# Editing a minibinder against a Marasmiaceae epoxide hydrolase

The target is an epoxide hydrolase from Marasmiaceae.

Target sequence: MTTTAERDALISVLCQSWHWDSNDEHMIIFEAGGTGQLISRAEMNVWIASQFIWKALDSTSAPVSRNQLCIEMQLTETRVPPWDSPSFTGRINEQVLTREAFVPKLYVITLERGTFLTSLDTQYKHKGGPEYSFQMTFDRSPYPPREEWREPEGGPETLKIWEKKTFCAGKIEGGEKKSWFKNLFQ

Starting binder: MTLNEHVELLKRRLRAAKTADEQAQATDDFIGATAAAGLVTDDQLAEIREHKRQYLIDYVYDN

Every structure and binding outcome here is computed, not measured.

## The binder's third helix

Q: What happens with isoleucine in place of the binder's Tyr59 and alanine in place of its Tyr61? Tyr59 touches target Glu6 and Arg66, while Tyr61 lies against target Leu111, Glu112, Arg113 and Phe134, hydrogen-bonding to the Leu111 backbone.

A: Predicted binding is far weaker, and no reliable complex emerges. Losing Tyr61's broad contact is a plausible cause, though this step cannot separate the edits.

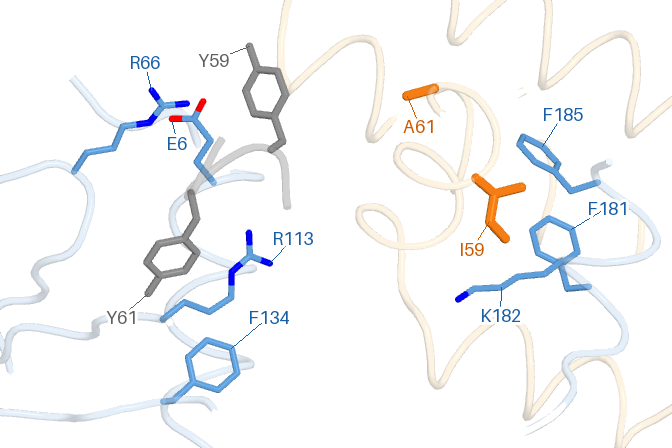
Ile59 and Ala61 overlaid on the earlier pose near target Glu6, Arg66, Arg113 and Phe134, with old side chains gray, new ones orange and target residues blue. Only one of the repeated predictions is pictured each time, with dashes for its possible hydrogen bonds; the text goes by what most predictions agree on, which may be fewer bonds.

Q: What about phenylalanine in place of His51, which rests on target Phe181, and tryptophan in place of Tyr59, beside target Glu6 and Arg66?

A: This is a far better predicted binder and becomes the working design. Phe51 reaches target Phe185 as well as Phe181, and Trp59 adds a hydrogen bond to Glu6, although binder Glu47 loses some packing. A nonpolar ring probably suits this aromatic patch, but either edit could supply the gain.

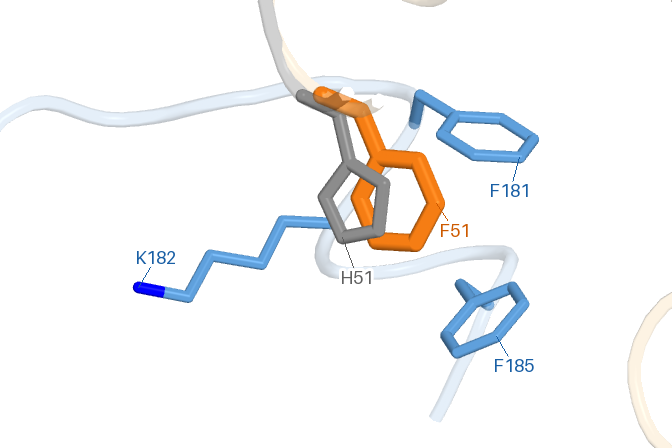
Phenylalanine in place of His51, with target Phe181, Lys182 and Phe185.

Q: How does the binder fare with isoleucine in place of Gln44 and serine in place of Glu47? Both old residues touch target Trp180, and Glu47 hydrogen-bonds to target Ser179 and the backbone of Trp180 and Phe181.

A: It comes out far behind in the prediction, with no dependable placement. Serine, short and uncharged, may be unable to replace those bonds.

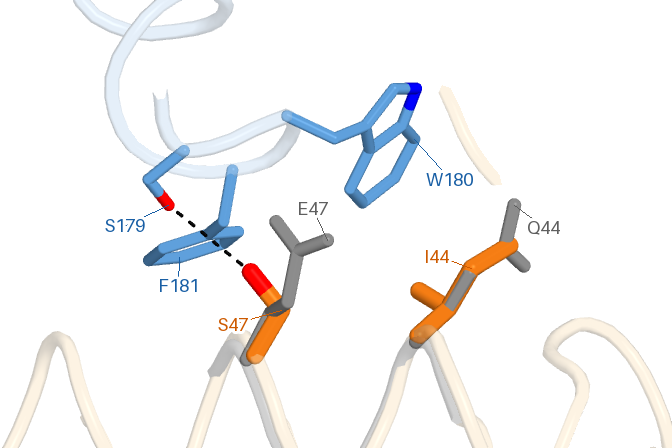
Ile44 and Ser47, with target Ser179, Trp180 and Phe181.

## Contacts across the helices

Q: The next step puts alanine in place of Leu14, which contacts target Phe185, and glutamate in place of Asp58, which forms a salt bridge with target Arg113. What follows?

A: Predicted binding is weaker. Glu58 keeps the bridge, but Ala14 loses touch with the target, and binder Trp59 loses its hydrogen bond to Glu6. Reduced nonpolar cover for Phe185 may be the cost.

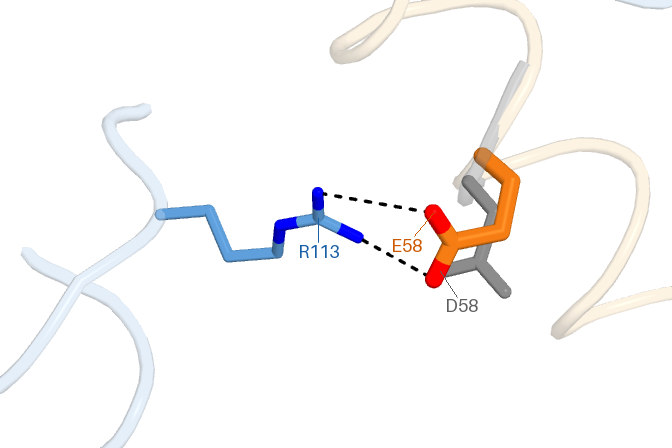
Glutamate in place of Asp58, with target Arg113.

Q: What comes of arginine in place of Ala20 and tyrosine in place of Asp21? Ala20 sits against target Glu6, while Asp21 touches target Thr3 and hydrogen-bonds to the target's Ala5 backbone.

A: The design is much less likely to bind, by the model, and its position is uncertain. Bulkier side chains may crowd the start of this target helix while sacrificing the aspartate's bond.

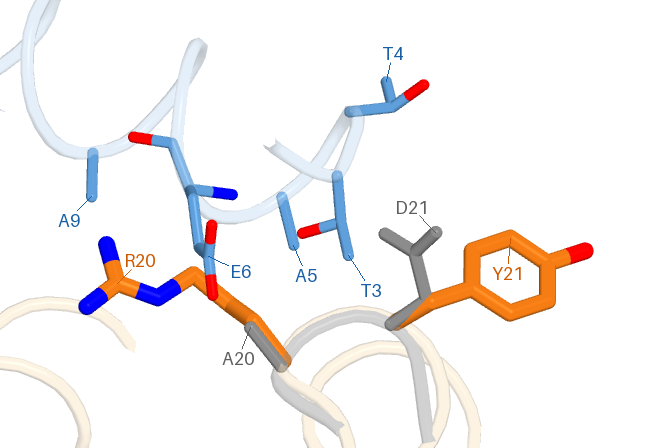
Arg20 and Tyr21 overlaid on the earlier pose, with target Thr3, Thr4, Ala5 and Glu6.

Q: And phenylalanine in place of Trp59, which hydrogen-bonds to target Glu6, with isoleucine in place of Asp62, a salt-bridge partner of target Arg113?

A: The pair is predicted to diminish binding. Phe59 keeps the Glu6 packing and a backbone bond to target Arg66, but its ring cannot donate a hydrogen bond. Ile62 only grazes Arg66 and forms no salt bridge. Either polar loss could matter.

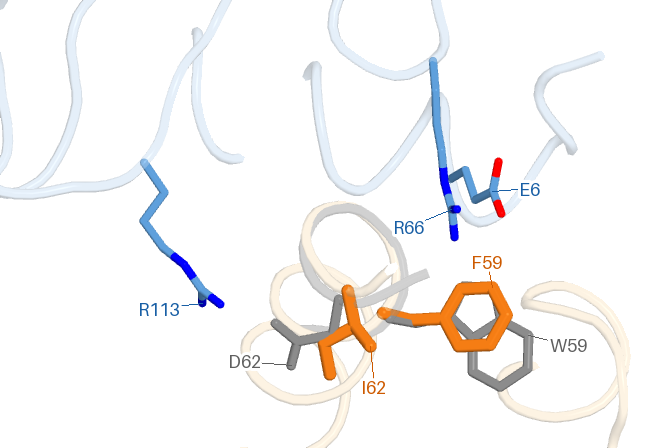
Phe59 and Ile62, with target Glu6, Arg66 and Arg113.

Q: What about arginine in place of Glu8 and glutamate in place of Ala46, both binder positions without lasting target contact?

A: Predicted binding is essentially unchanged, and the working design stays. Neither new residue engages the target, which probably explains the tolerance for changed charges.

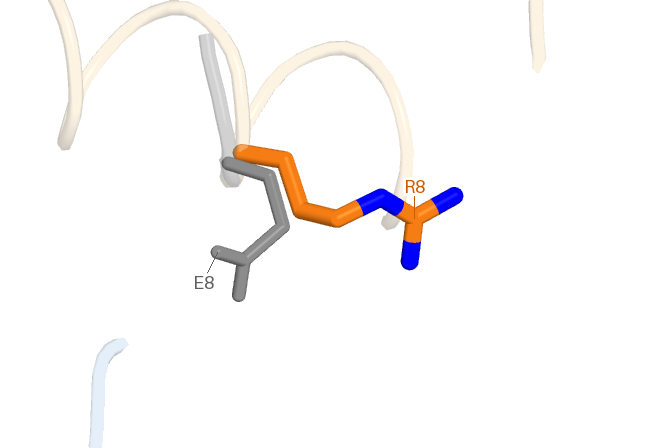
Arginine in place of Glu8, with no target residue close enough to draw.

## Around the target's Trp180, Phe181 and Phe185

Q: What is the effect of valine in place of the binder's Leu10, which leans on target Phe185, and leucine in place of Asp62, paired with target Arg113?

A: The result is a far poorer predicted binder. Val10 scarcely reaches Phe185, Leu62 makes no consistent contact, and binder Trp59 loses its backbone bond to target Arg66. Lost packing and lost charge pairing may add up.

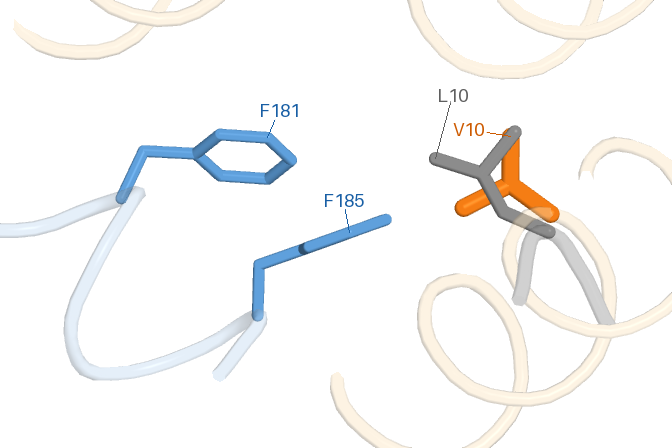
Valine in place of binder Leu10, with target Phe181 and Phe185.

Q: Suppose the binder has leucine in place of Phe51, which meets target Phe181 and Phe185, and alanine in place of Val60, which meets target Glu6?

A: Predicted binding is much weaker, with no trustworthy arrangement of the chains. Both replacements are nonpolar but smaller, suggesting that size or shape matters at one or both sites.

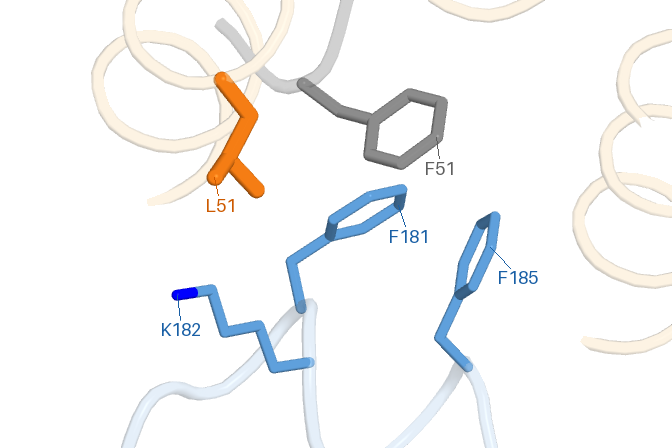
Leucine in place of Phe51, with target Phe181, Lys182 and Phe185.

Q: What about methionine in place of Gln23 and aspartate in place of Glu47? Gln23 has no stable target contact, whereas Glu47 hydrogen-bonds to target Ser179, Trp180 and Phe181.

A: This step comes out ahead in the prediction, and both edits carry forward. Asp47 keeps those bonds and nestles against Ser179, while Met23 stays off the interface. Binder Leu10 gains contact with target Phe181, and binder Ala20 with target Ala5. The shorter acid may allow a closer fit, though Met23 could contribute indirectly.

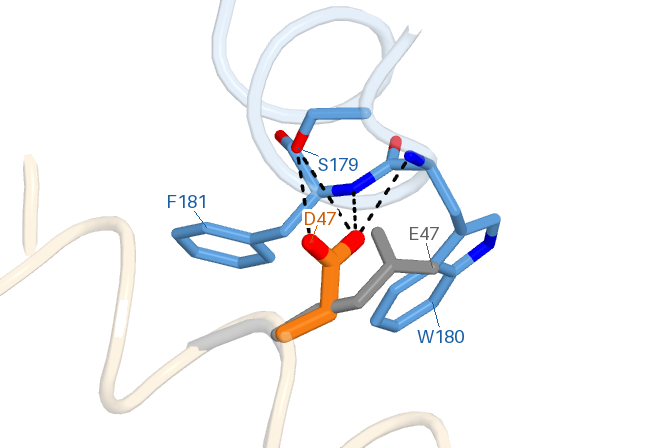
Aspartate in place of Glu47, with target Ser179, Trp180 and Phe181.

Q: How do alanine in place of Val7 and methionine in place of Gln44 fare? Val7 contacts target Leu184 and Phe185, and Gln44 contacts target Trp180.

A: They are predicted to diminish binding sharply. Met44 still touches Trp180, but Ala7 reaches only Leu184, so thinner packing at position 7 is a likely contributor.

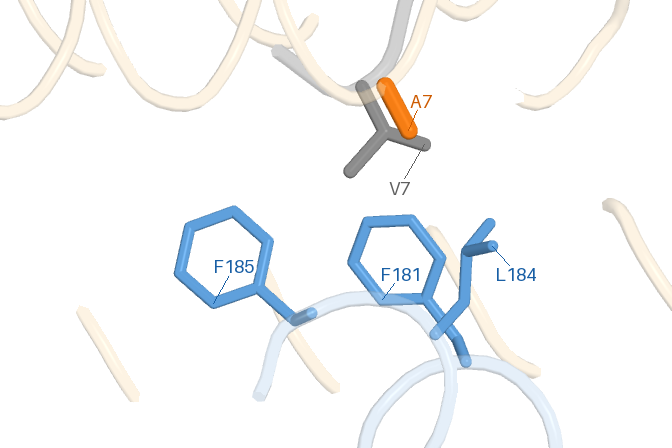
Alanine in place of Val7, with target Phe181, Leu184 and Phe185.

Q: What happens with glycine in place of Val7, at that same patch, and phenylalanine in place of Leu56, which just brushes target Ala9?

A: The design falls far behind in the prediction. Gly7 loses the target, and binder Ala20 leaves target Ala5, although Phe56 now touches Ala5 and binder Phe51 reaches target Lys182. Glycine removes the side chain and may also loosen the helix.

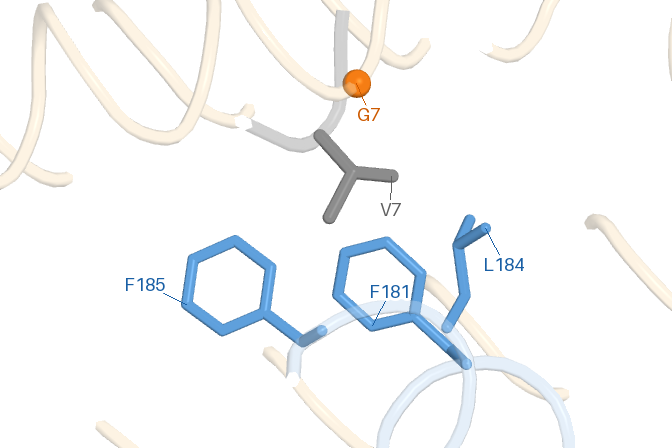
Glycine in place of Val7, with target Phe181, Leu184 and Phe185.

Q: And histidine in place of Asp47, which bonds to target Ser179, Trp180 and Phe181, with tryptophan in place of Leu56, at the edge of target Ala9?

A: By the model, binding is far less likely, and no convincing complex forms. Histidine may disrupt the acid's hydrogen bonds, or tryptophan may be too large.

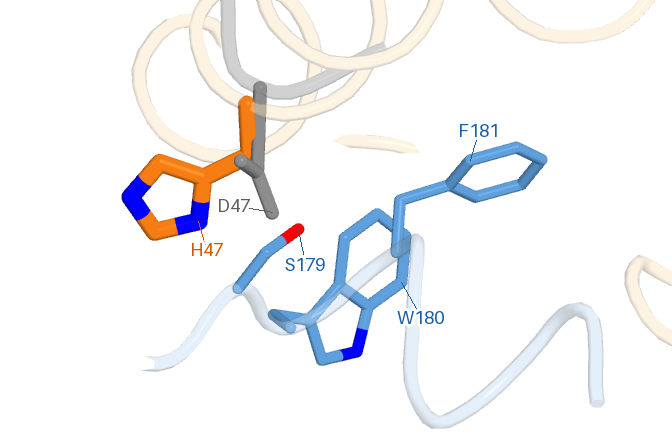
His47 overlaid on the earlier pose, with target Ser179, Trp180 and Phe181.

## The binder's first and second helices

Q: What comes of glutamate in place of Leu9 and phenylalanine in place of Thr27? Neither binder residue consistently touches the target.

A: Predicted binding is stronger, and this becomes the working design. Neither new side chain holds a target contact. Elsewhere, binder Phe51 gains target Lys182, and binder Trp59 loses its backbone bond to target Arg66. These contacts do not clearly explain the gain.

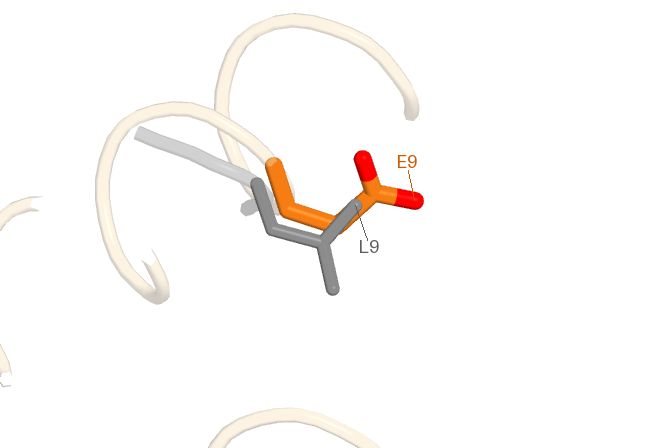
Glutamate in place of Leu9, with no target residue close enough to draw.

## Along the third helix

Q: What about glutamate in place of Phe51, which lies against target Phe181, Lys182 and Phe185, and isoleucine in place of Asp62, bridged to target Arg113?

A: This is a much poorer predicted binder. Glu51 loses Phe185, Ile62 disengages, and the binder's Leu10 and Asp47 shed contacts, although its Trp59 and Val60 gain some. A charge among aromatic rings is probably costly, on top of the missing salt bridge.

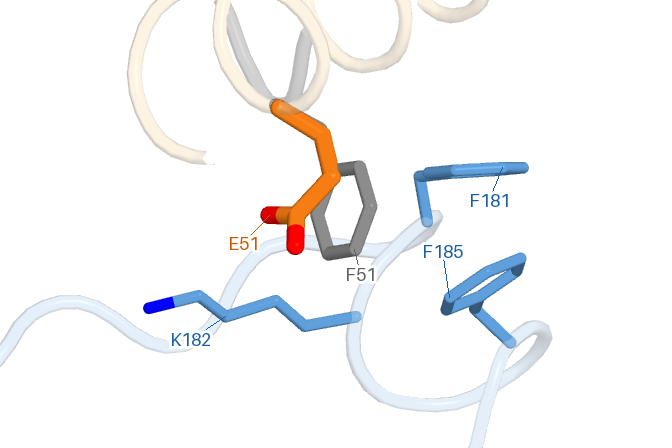
Glutamate in place of Phe51, with target Phe181, Lys182 and Phe185.

Q: What follows from valine in place of Asp47, bonded to target Ser179, Trp180 and Phe181, and glutamine in place of Val60, beside target Glu6?

A: Predicted binding is far weaker, and the binder cannot be placed reliably. Valine's side chain cannot accept hydrogen bonds, a likely problem, though Gln60 may also fit poorly.

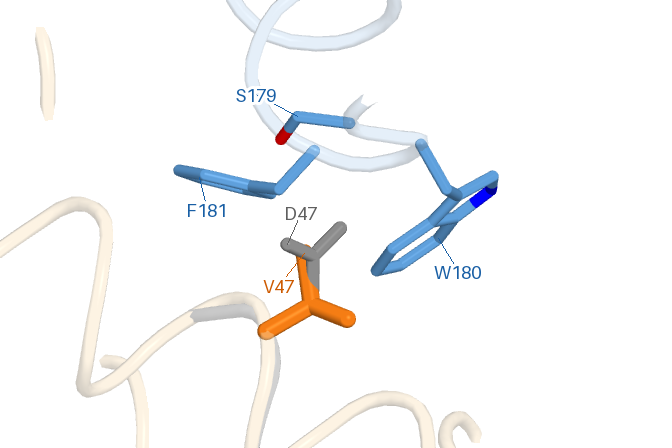
Val47 overlaid on the earlier pose, with target Ser179, Trp180 and Phe181.

## The whole interface

The best design overall carries Glu9, Met23, Phe27, Asp47, Phe51 and Trp59. It is a far better predicted binder than the start, with a confidently modelled interface.

Final binder: MTLNEHVEELKRRLRAAKTADEMAQAFDDFIGATAAAGLVTDDQLADIREFKRQYLIDWVYDN

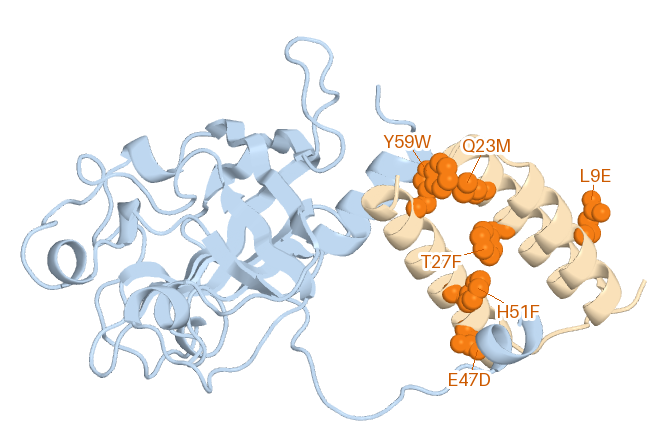
The final complex, with the target pale blue, the binder pale orange and side chains that differ from the start as orange spheres.

The predictions favor nonpolar cover for target Trp180, Phe181, Leu184 and Phe185, supplied by binder Leu3, Val7, Leu10, Leu14, Phe30, Ile48 and Phe51. They also favor an acid at binder position 47 for hydrogen bonds to target Ser179 and the adjoining backbone, and acids at 58 and 62 facing target Arg113.

Near the target's N-terminus, the favored binder keeps a small Ala20 and a hydrogen-bonding Asp21, with Trp59 and Val60 against target Glu6. Its aromatic Tyr61 spreads across target Leu111 to Arg113 and Phe134.

Because the edits come in pairs, each single-position preference remains an inference. With that caution, the predictions favor avoiding smaller side chains at binder positions 7, 10, 14 and 61, bulk at 20 and 21, a negative charge at 51, and removal of the acids at 47 and 62.